Biochemist: The target is a nuclear transport factor 2 family protein from Actinomycetes: MTGTPSTREIVETFTAARGRNDADSISALLAENVEWHPPYAVRPRPFVGRDRVVKALTGGTTGPILDVDSIKREILETVVDGDTGVVRQLMTATLHSGGEYRNEYCWVYHCADGQIVRLFEYGDSLATARAGFVPLRPGE
The starting minibinder has 68 residues: MEDEYISVEELKELYNEDGSEEEKFNRLKKKVSKPTAYNVHEQLHQMPPDELSDDFTDALFNAIRYVQ

Here is the predicted structure of the unmutated complex.
Amino acid sequence: MTGTPSTREIVETFTAARGRNDADSISALLAENVEWHPPYAVRPRPFVGRDRVVKALTGGTTGPILDVDSIKREILETVVDGDTGVVRQLMTATLHSGGEYRNEYCWVYHCADGQIVRLFEYGDSLATARAGFVPLRPGE
Amino acid sequence: MEDEYISVEELKELYNEDGSEEEKFNRLKKKVSKPTAYNVHEQLHQMPPDELSDDFTDALFNAIRYVQ
């Protein structure tokens, strides 16, 4: 391989592949033992492994709540320091319950050898909870 | 009013009965309900990570979302 892609190239190409829901392009940018870390309150343990993470990122976790074909993603900002890339991303989608979902996510990517080895998800927890991604205590 | 509780261990046993992935997921959806989903989610946060398979864990979290 002549030249490893830059961290910026990796994370922006990955975000674009997610925007197309392109599982093959997503998979090509993930390390074999990649870890996806959702916010703890949403899910206390990471998804581990390329195939599991690809399935989860391409509708495996959003499908119960969102119309996956309606999902749009826009890069708002990319910040890079060495092998770490941070992408602020606007996501919009149609909720199965009706109405629109909007969340400005902050994704933190750690890269090695031209691939993503870990990705951390942060976002608007109020939007996440209101959409039904986490259950609320009965009566609240 | 009856207690609305189902343990993750009972859900694991149901999931592990023979069947396709779709049949296994449907067993979970049938048993997880909106009144029990919060408690099941809390149980999942408290369980040691090595007690549950990835397939079961992913299916159960998705069933919780489905009933929202």
Where do they meet?

Structural biologist: The binder's third and fourth helices face the target's Tyr40 to Arg45, Arg52, Gly60 to Ile65, and the loop from Gly132 to Pro138. All structures and outcomes here are computed, not measured. Each variant changes the binder and is compared with the parent, the best design so far.

Biochemist: Do serine in place of Pro49, glutamate in place of Asn62 and valine in place of Arg65 reduce binding?

Structural biologist: Yes, predicted binding falls. Ser49 gains a backbone hydrogen bond to target Arg45, but positions 62 and 65 lose theirs to the backbone of target Gly60, Thr61 and Phe133.

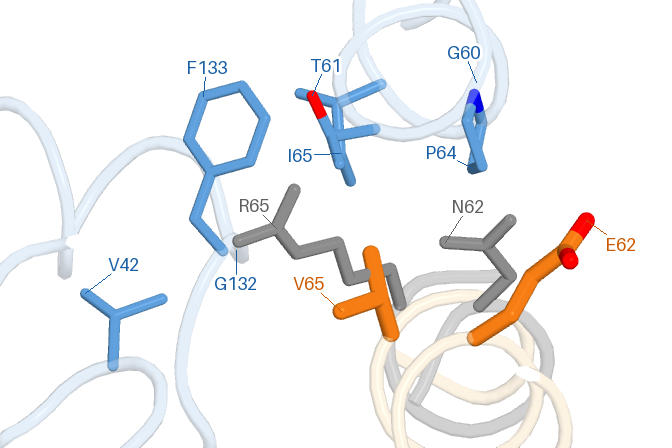
Valine in place of Arg65 and glutamate in place of Asn62 near target Gly60, Thr61 and Phe133, with old side chains gray, new ones orange and target residues blue. Here and below, any dashes link polar atoms that lie close in one sampled model; the text goes by what most predictions agree on, which may be fewer bonds.

Biochemist: Would valine in place of Pro49, valine in place of Phe61 and leucine in place of Tyr66 be a gain or a loss?

Structural biologist: A large predicted loss. Phe61 rests against target Arg43 and Pro44, which the shorter valine no longer holds. That may outweigh Leu66's new packing on target Pro64.

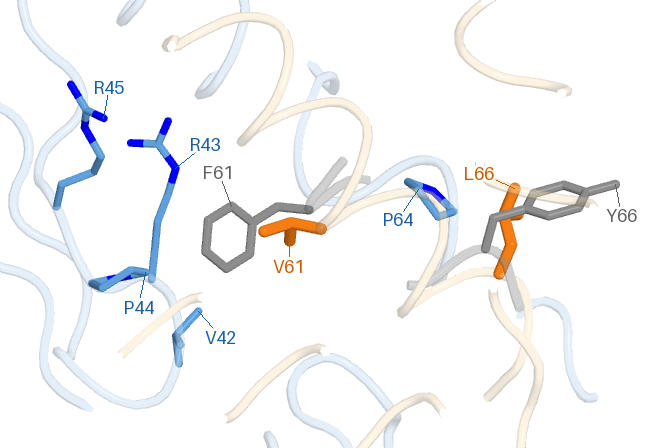
Valine in place of Phe61 and leucine in place of Tyr66, with target Arg43, Pro44 and Pro64.

Biochemist: Imagine alanine in place of Pro35, alanine in place of Asp58 and leucine in place of Gln68. How would affinity compare?

Structural biologist: Much lower, as modelled. Alanine cannot keep Asp58's salt bridges to target Arg43 and Arg52, but the variant finds no reliable binding position, so any explanation is tentative.

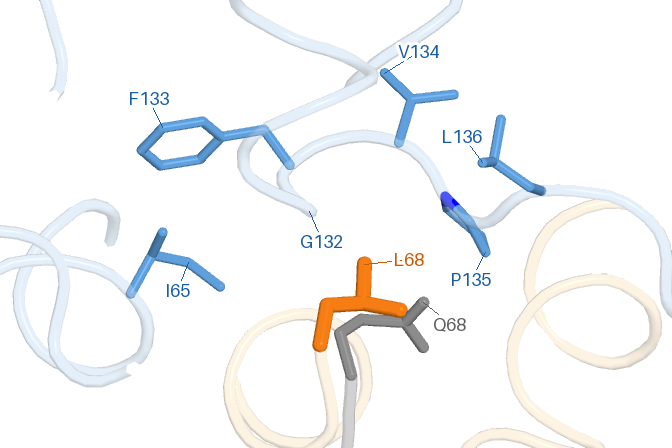
Leucine in place of Gln68, with target Gly132 and Pro135.

Biochemist: Do leucine in place of Phe25, alanine in place of Pro49 and tyrosine in place of Phe61 reduce binding?

Structural biologist: No, predicted binding increases, and this becomes the parent. Leu25 makes no lasting contact, Ala49 still lies against target Arg45, and Tyr61 keeps a ring on target Arg43 while leaving Pro44. The contacts don't explain the gain.

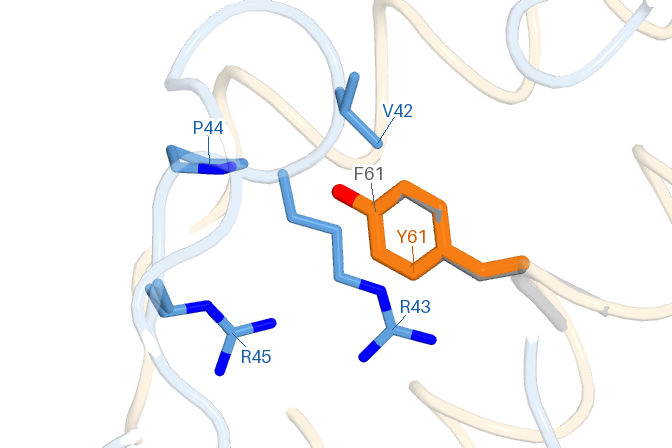
Tyrosine in place of Phe61, with target Arg43 and Pro44.

Biochemist: Would isoleucine in place of His41, tyrosine in place of Asn62 and methionine in place of Tyr66 be a gain or a loss?

Structural biologist: A computed loss. All three still pack against target prolines, but hydrogen bonds from His41 and Asn62 to the backbone of target Val42 and Gly60 disappear, which may contribute.

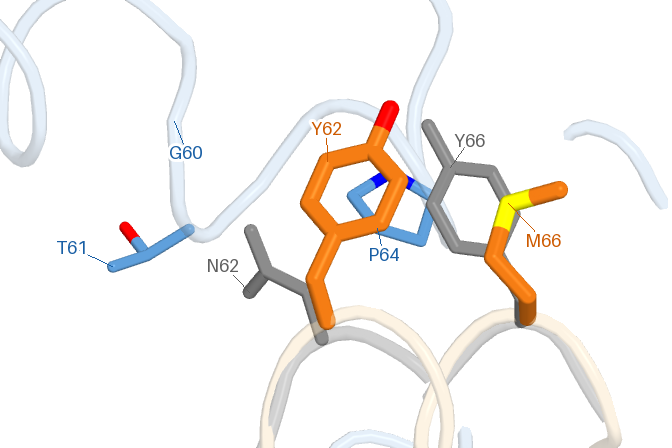
Tyrosine in place of Asn62 and methionine in place of Tyr66, with target Gly60 and Pro64.

Biochemist: How would affinity compare with only glutamate in place of Thr57?

Structural biologist: Higher, by prediction, and we carry it forward. Threonine only grazes target Arg43, whereas glutamate forms salt bridges with target Arg45 and Arg52. The binder's Tyr61 also gains a hydrogen bond to that Arg45. A longer, negative side chain seems to suit this positive patch.

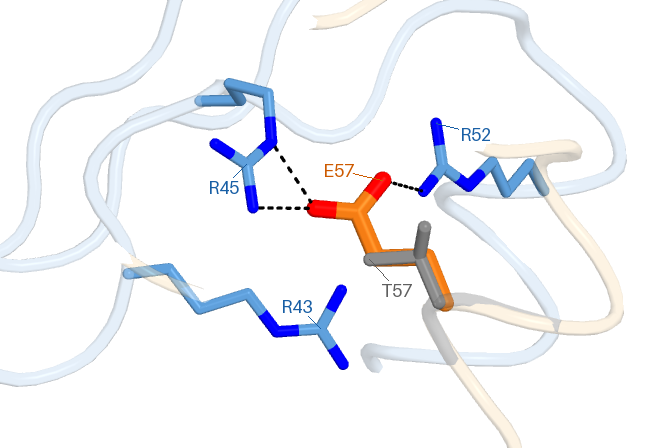
Glutamate in place of Thr57, with target Arg43, Arg45 and Arg52.

Biochemist: Does leucine in place of Arg65 reduce binding?

Structural biologist: No, predicted binding holds, though the parent stays. Leucine gives up the hydrogen bonds to target Thr61 and Phe133 but still packs against Pro64, Ile65 and Phe133 there. Those bonds appear dispensable.

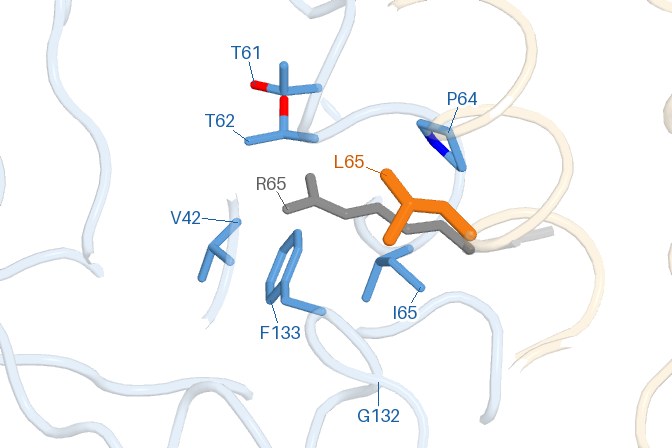
Leucine in place of Arg65, with target Thr61, Pro64, Ile65 and Phe133.

Biochemist: Would glycine in place of Asp54, lysine in place of Arg65 and glutamate in place of Gln68 be a gain or a loss?

Structural biologist: A predicted loss. Lysine keeps most of arginine's contacts, so the likelier costs are Asp54's salt bridge with target Arg52 and Gln68's packing on target Gly132 and Pro135. Glycine can also loosen a helix.

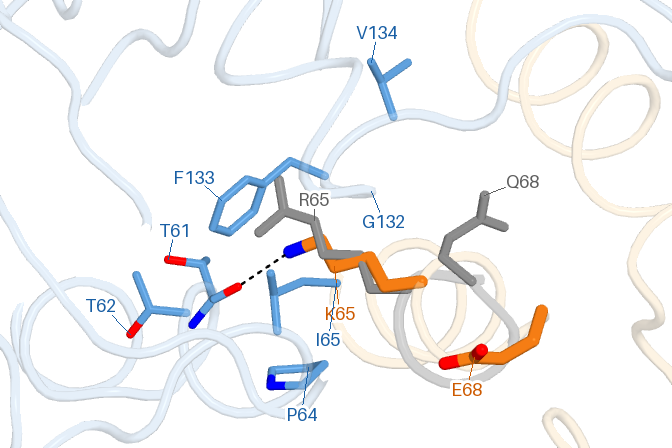
Lysine in place of Arg65 and glutamate in place of Gln68, with target Thr61, Gly132 and Phe133.

Biochemist: Imagine just glutamate in place of Asp58. How would affinity compare?

Structural biologist: Lower, in the model. Aspartate bridges target Arg43 and Arg52 and touches Phe47; glutamate keeps only Arg52, although the binder's Glu57 picks up Arg43. The charge is identical, so length probably matters.

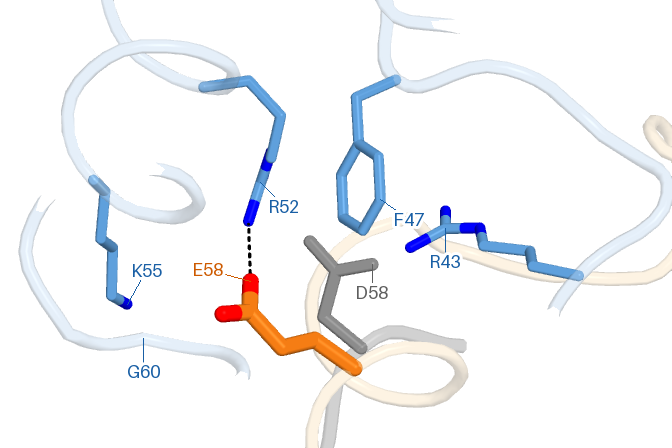
Glutamate in place of Asp58, with target Arg43, Phe47 and Arg52.

Biochemist: Do alanine in place of Pro35, tyrosine in place of Met47 and serine in place of Asn62 reduce binding?

Structural biologist: No, predicted binding rises, making this the parent. Ala35 has no steady contact, Tyr47 keeps methionine's backbone hydrogen bond to target Arg45, and Ser62 loses the bond to target Gly60. The contacts leave this gain unexplained.

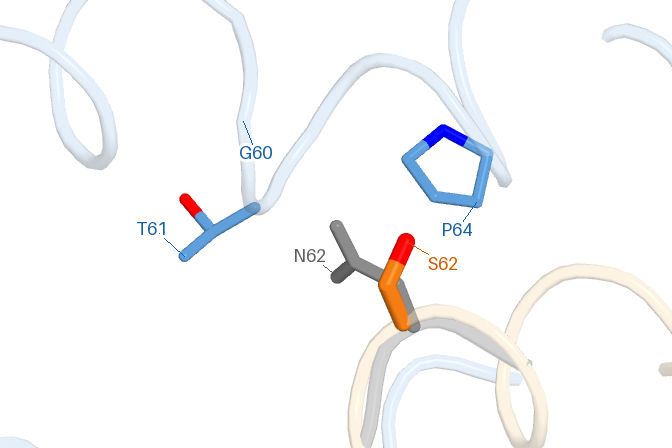
Serine in place of Asn62, with target Gly60 and Pro64.

Biochemist: Would tyrosine in place of Leu44 be a gain or a loss?

Structural biologist: A large computed loss. Tyrosine keeps the backbone bond to target Arg45 and adds packing along target Arg43 to Arg45, but the binder's His45 loses its own backbone bond to Arg45. The bulky ring may disturb the fit against this loop.

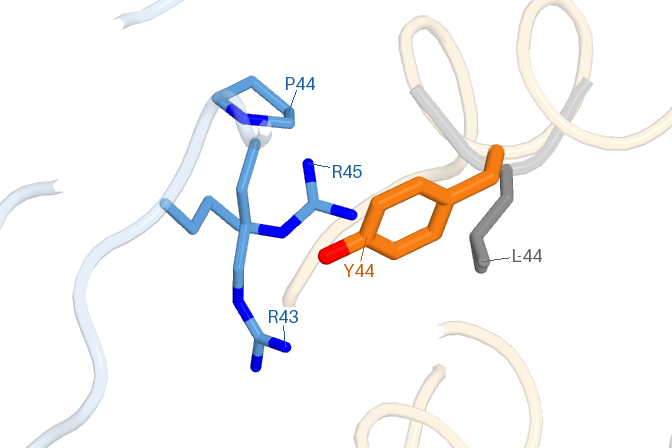
Tyrosine in place of Leu44, with target Arg43, Pro44 and Arg45.

Biochemist: How would affinity compare with glutamate in place of Tyr38, isoleucine in place of Leu52 and proline in place of Glu57?

Structural biologist: The prediction is far lower. Glu38 pairs with target Arg137 but no longer covers Pro138, and Ile52 packs against target Arg45. Proline removes Glu57's salt bridges and may distort the helix, since the binder's Asp54 also lets go of target Arg52.

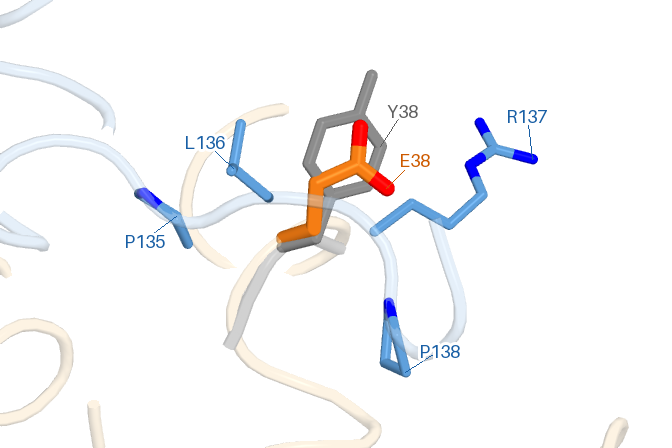
Glutamate in place of Tyr38, with target Pro135 to Pro138.

Biochemist: Do leucine in place of His41, tryptophan in place of Asp54 and leucine in place of Arg65 reduce binding?

Structural biologist: Yes, sharply, as predicted. Leu65 alone is tolerated in an earlier parent, which points toward the others. Leu41 cannot hydrogen-bond to target Val42, and Trp54 trades a salt bridge with target Arg52 for packing alone.

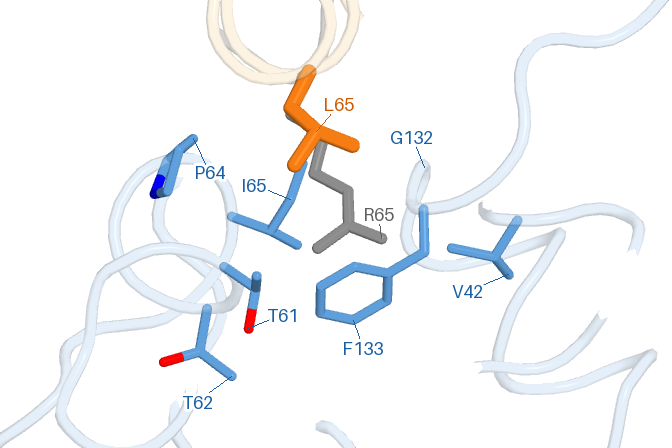
Leucine in place of Arg65, with target Pro64, Ile65 and Phe133.

Biochemist: Would leucine in place of His45, methionine in place of Leu52 and glutamate in place of Gln68 be a gain or a loss?

Structural biologist: A large predicted loss. His45 nestles along the target from Tyr40 to Arg45, hydrogen-bonding at both ends, while leucine touches only Pro44. Met52 remains peripheral, and Glu68 leaves target Gly132 and Pro135 for Ile65, so the cost may be shared.

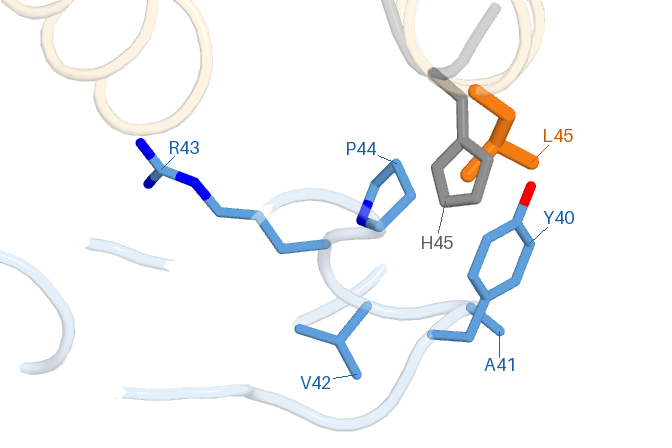
Leucine in place of His45, with target Tyr40 to Pro44.

Biochemist: Imagine threonine in place of Glu57, alanine in place of Arg65 and lysine in place of Tyr66. How would affinity compare?

Structural biologist: Much lower, by computation. Threonine gives up the salt bridges to target Arg45 and Arg52, a likely cost given glutamate's earlier gain. Ala65 leaves target Thr61 and Phe133, and Lys66 only brushes target Pro64.

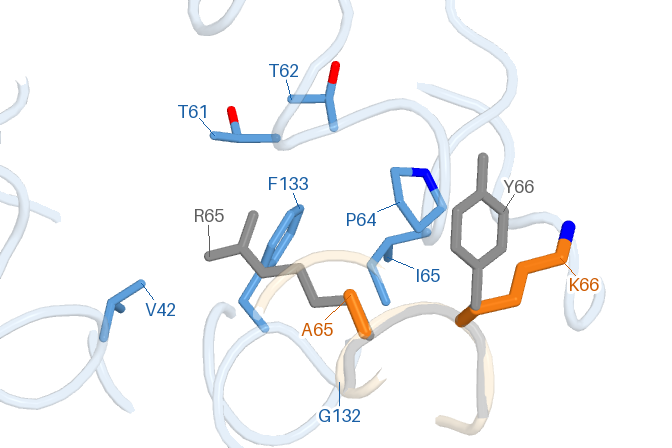
Alanine in place of Arg65 and lysine in place of Tyr66, with target Thr61, Pro64 and Phe133.

Biochemist: Does alanine in place of Arg65 reduce binding by itself?

Structural biologist: No, predicted binding holds, and the parent stays. Alanine loses arginine's hydrogen bonds but still touches target Pro64 and Ile65. The previous loss therefore probably owes more to positions 57 and 66.

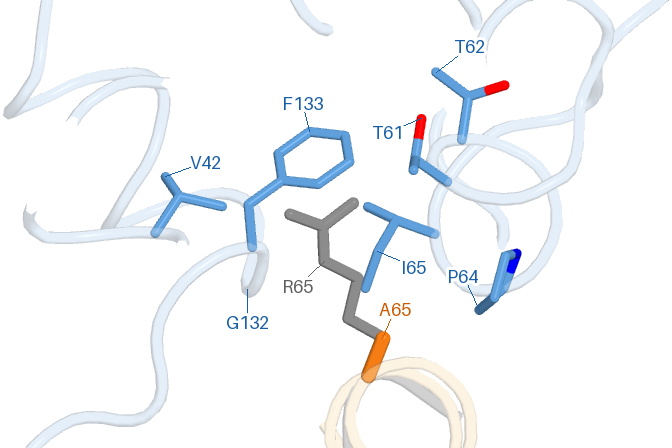
Alanine in place of Arg65, with target Pro64, Ile65 and Phe133.

Biochemist: Would glutamate in place of Leu44, leucine in place of Ala49 and methionine in place of Gln68 be a gain or a loss?

Structural biologist: A large modelled loss. Met68 keeps glutamine's contacts and Leu49 packs against target Arg45, but Glu44 loses the backbone bond to that arginine. The binder shifts, and its His41 and His45 each lose a hydrogen bond too.

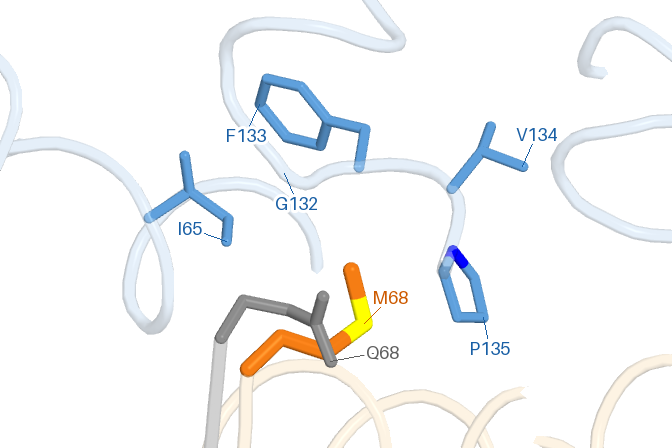
Methionine in place of Gln68, with target Gly132 and Pro135.

Biochemist: Which design comes out best?

Structural biologist: The one carrying Leu25, Ala35, Tyr47, Ala49, Glu57, Tyr61 and Ser62, predicted to bind far better than the start, with a confidently modelled interface: MEDEYISVEELKELYNEDGSEEEKLNRLKKKVSKATAYNVHEQLHQYPADELSDDFEDALYSAIRYVQ

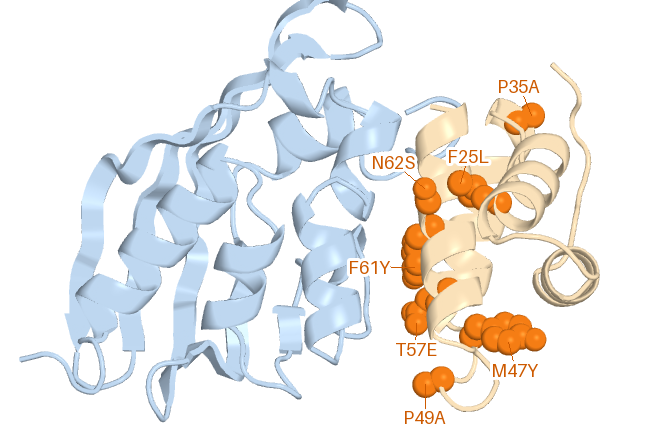
The final complex, with the target pale blue, the binder pale orange and side chains that differ from the start as orange spheres.

Biochemist: So what does this target want from a binder?

Structural biologist: The predictions favor acidic side chains facing the target's Arg43, Arg45 and Arg52: glutamate at binder position 57 and the shorter aspartate at 58, each supported by a single change, and probably aspartate at 54. They also favor the binder's Leu44, His45 and Tyr47 bonding through their backbones to target Arg45.

With less certainty, because the changes come in groups, they favor histidines at binder positions 41 and 45 to bond with the target's backbone, an aromatic ring at 61 against target Arg43, and Tyr38 and Gln68 along the target's Gly132 to Pro138 loop. Binder position 65 is permissive despite arginine's many contacts, accepting leucine or alanine.

They argue against tyrosine at 44, lengthening Asp58, stripping charge from the acidic cluster, and probably replacing either histidine with a greasy side chain.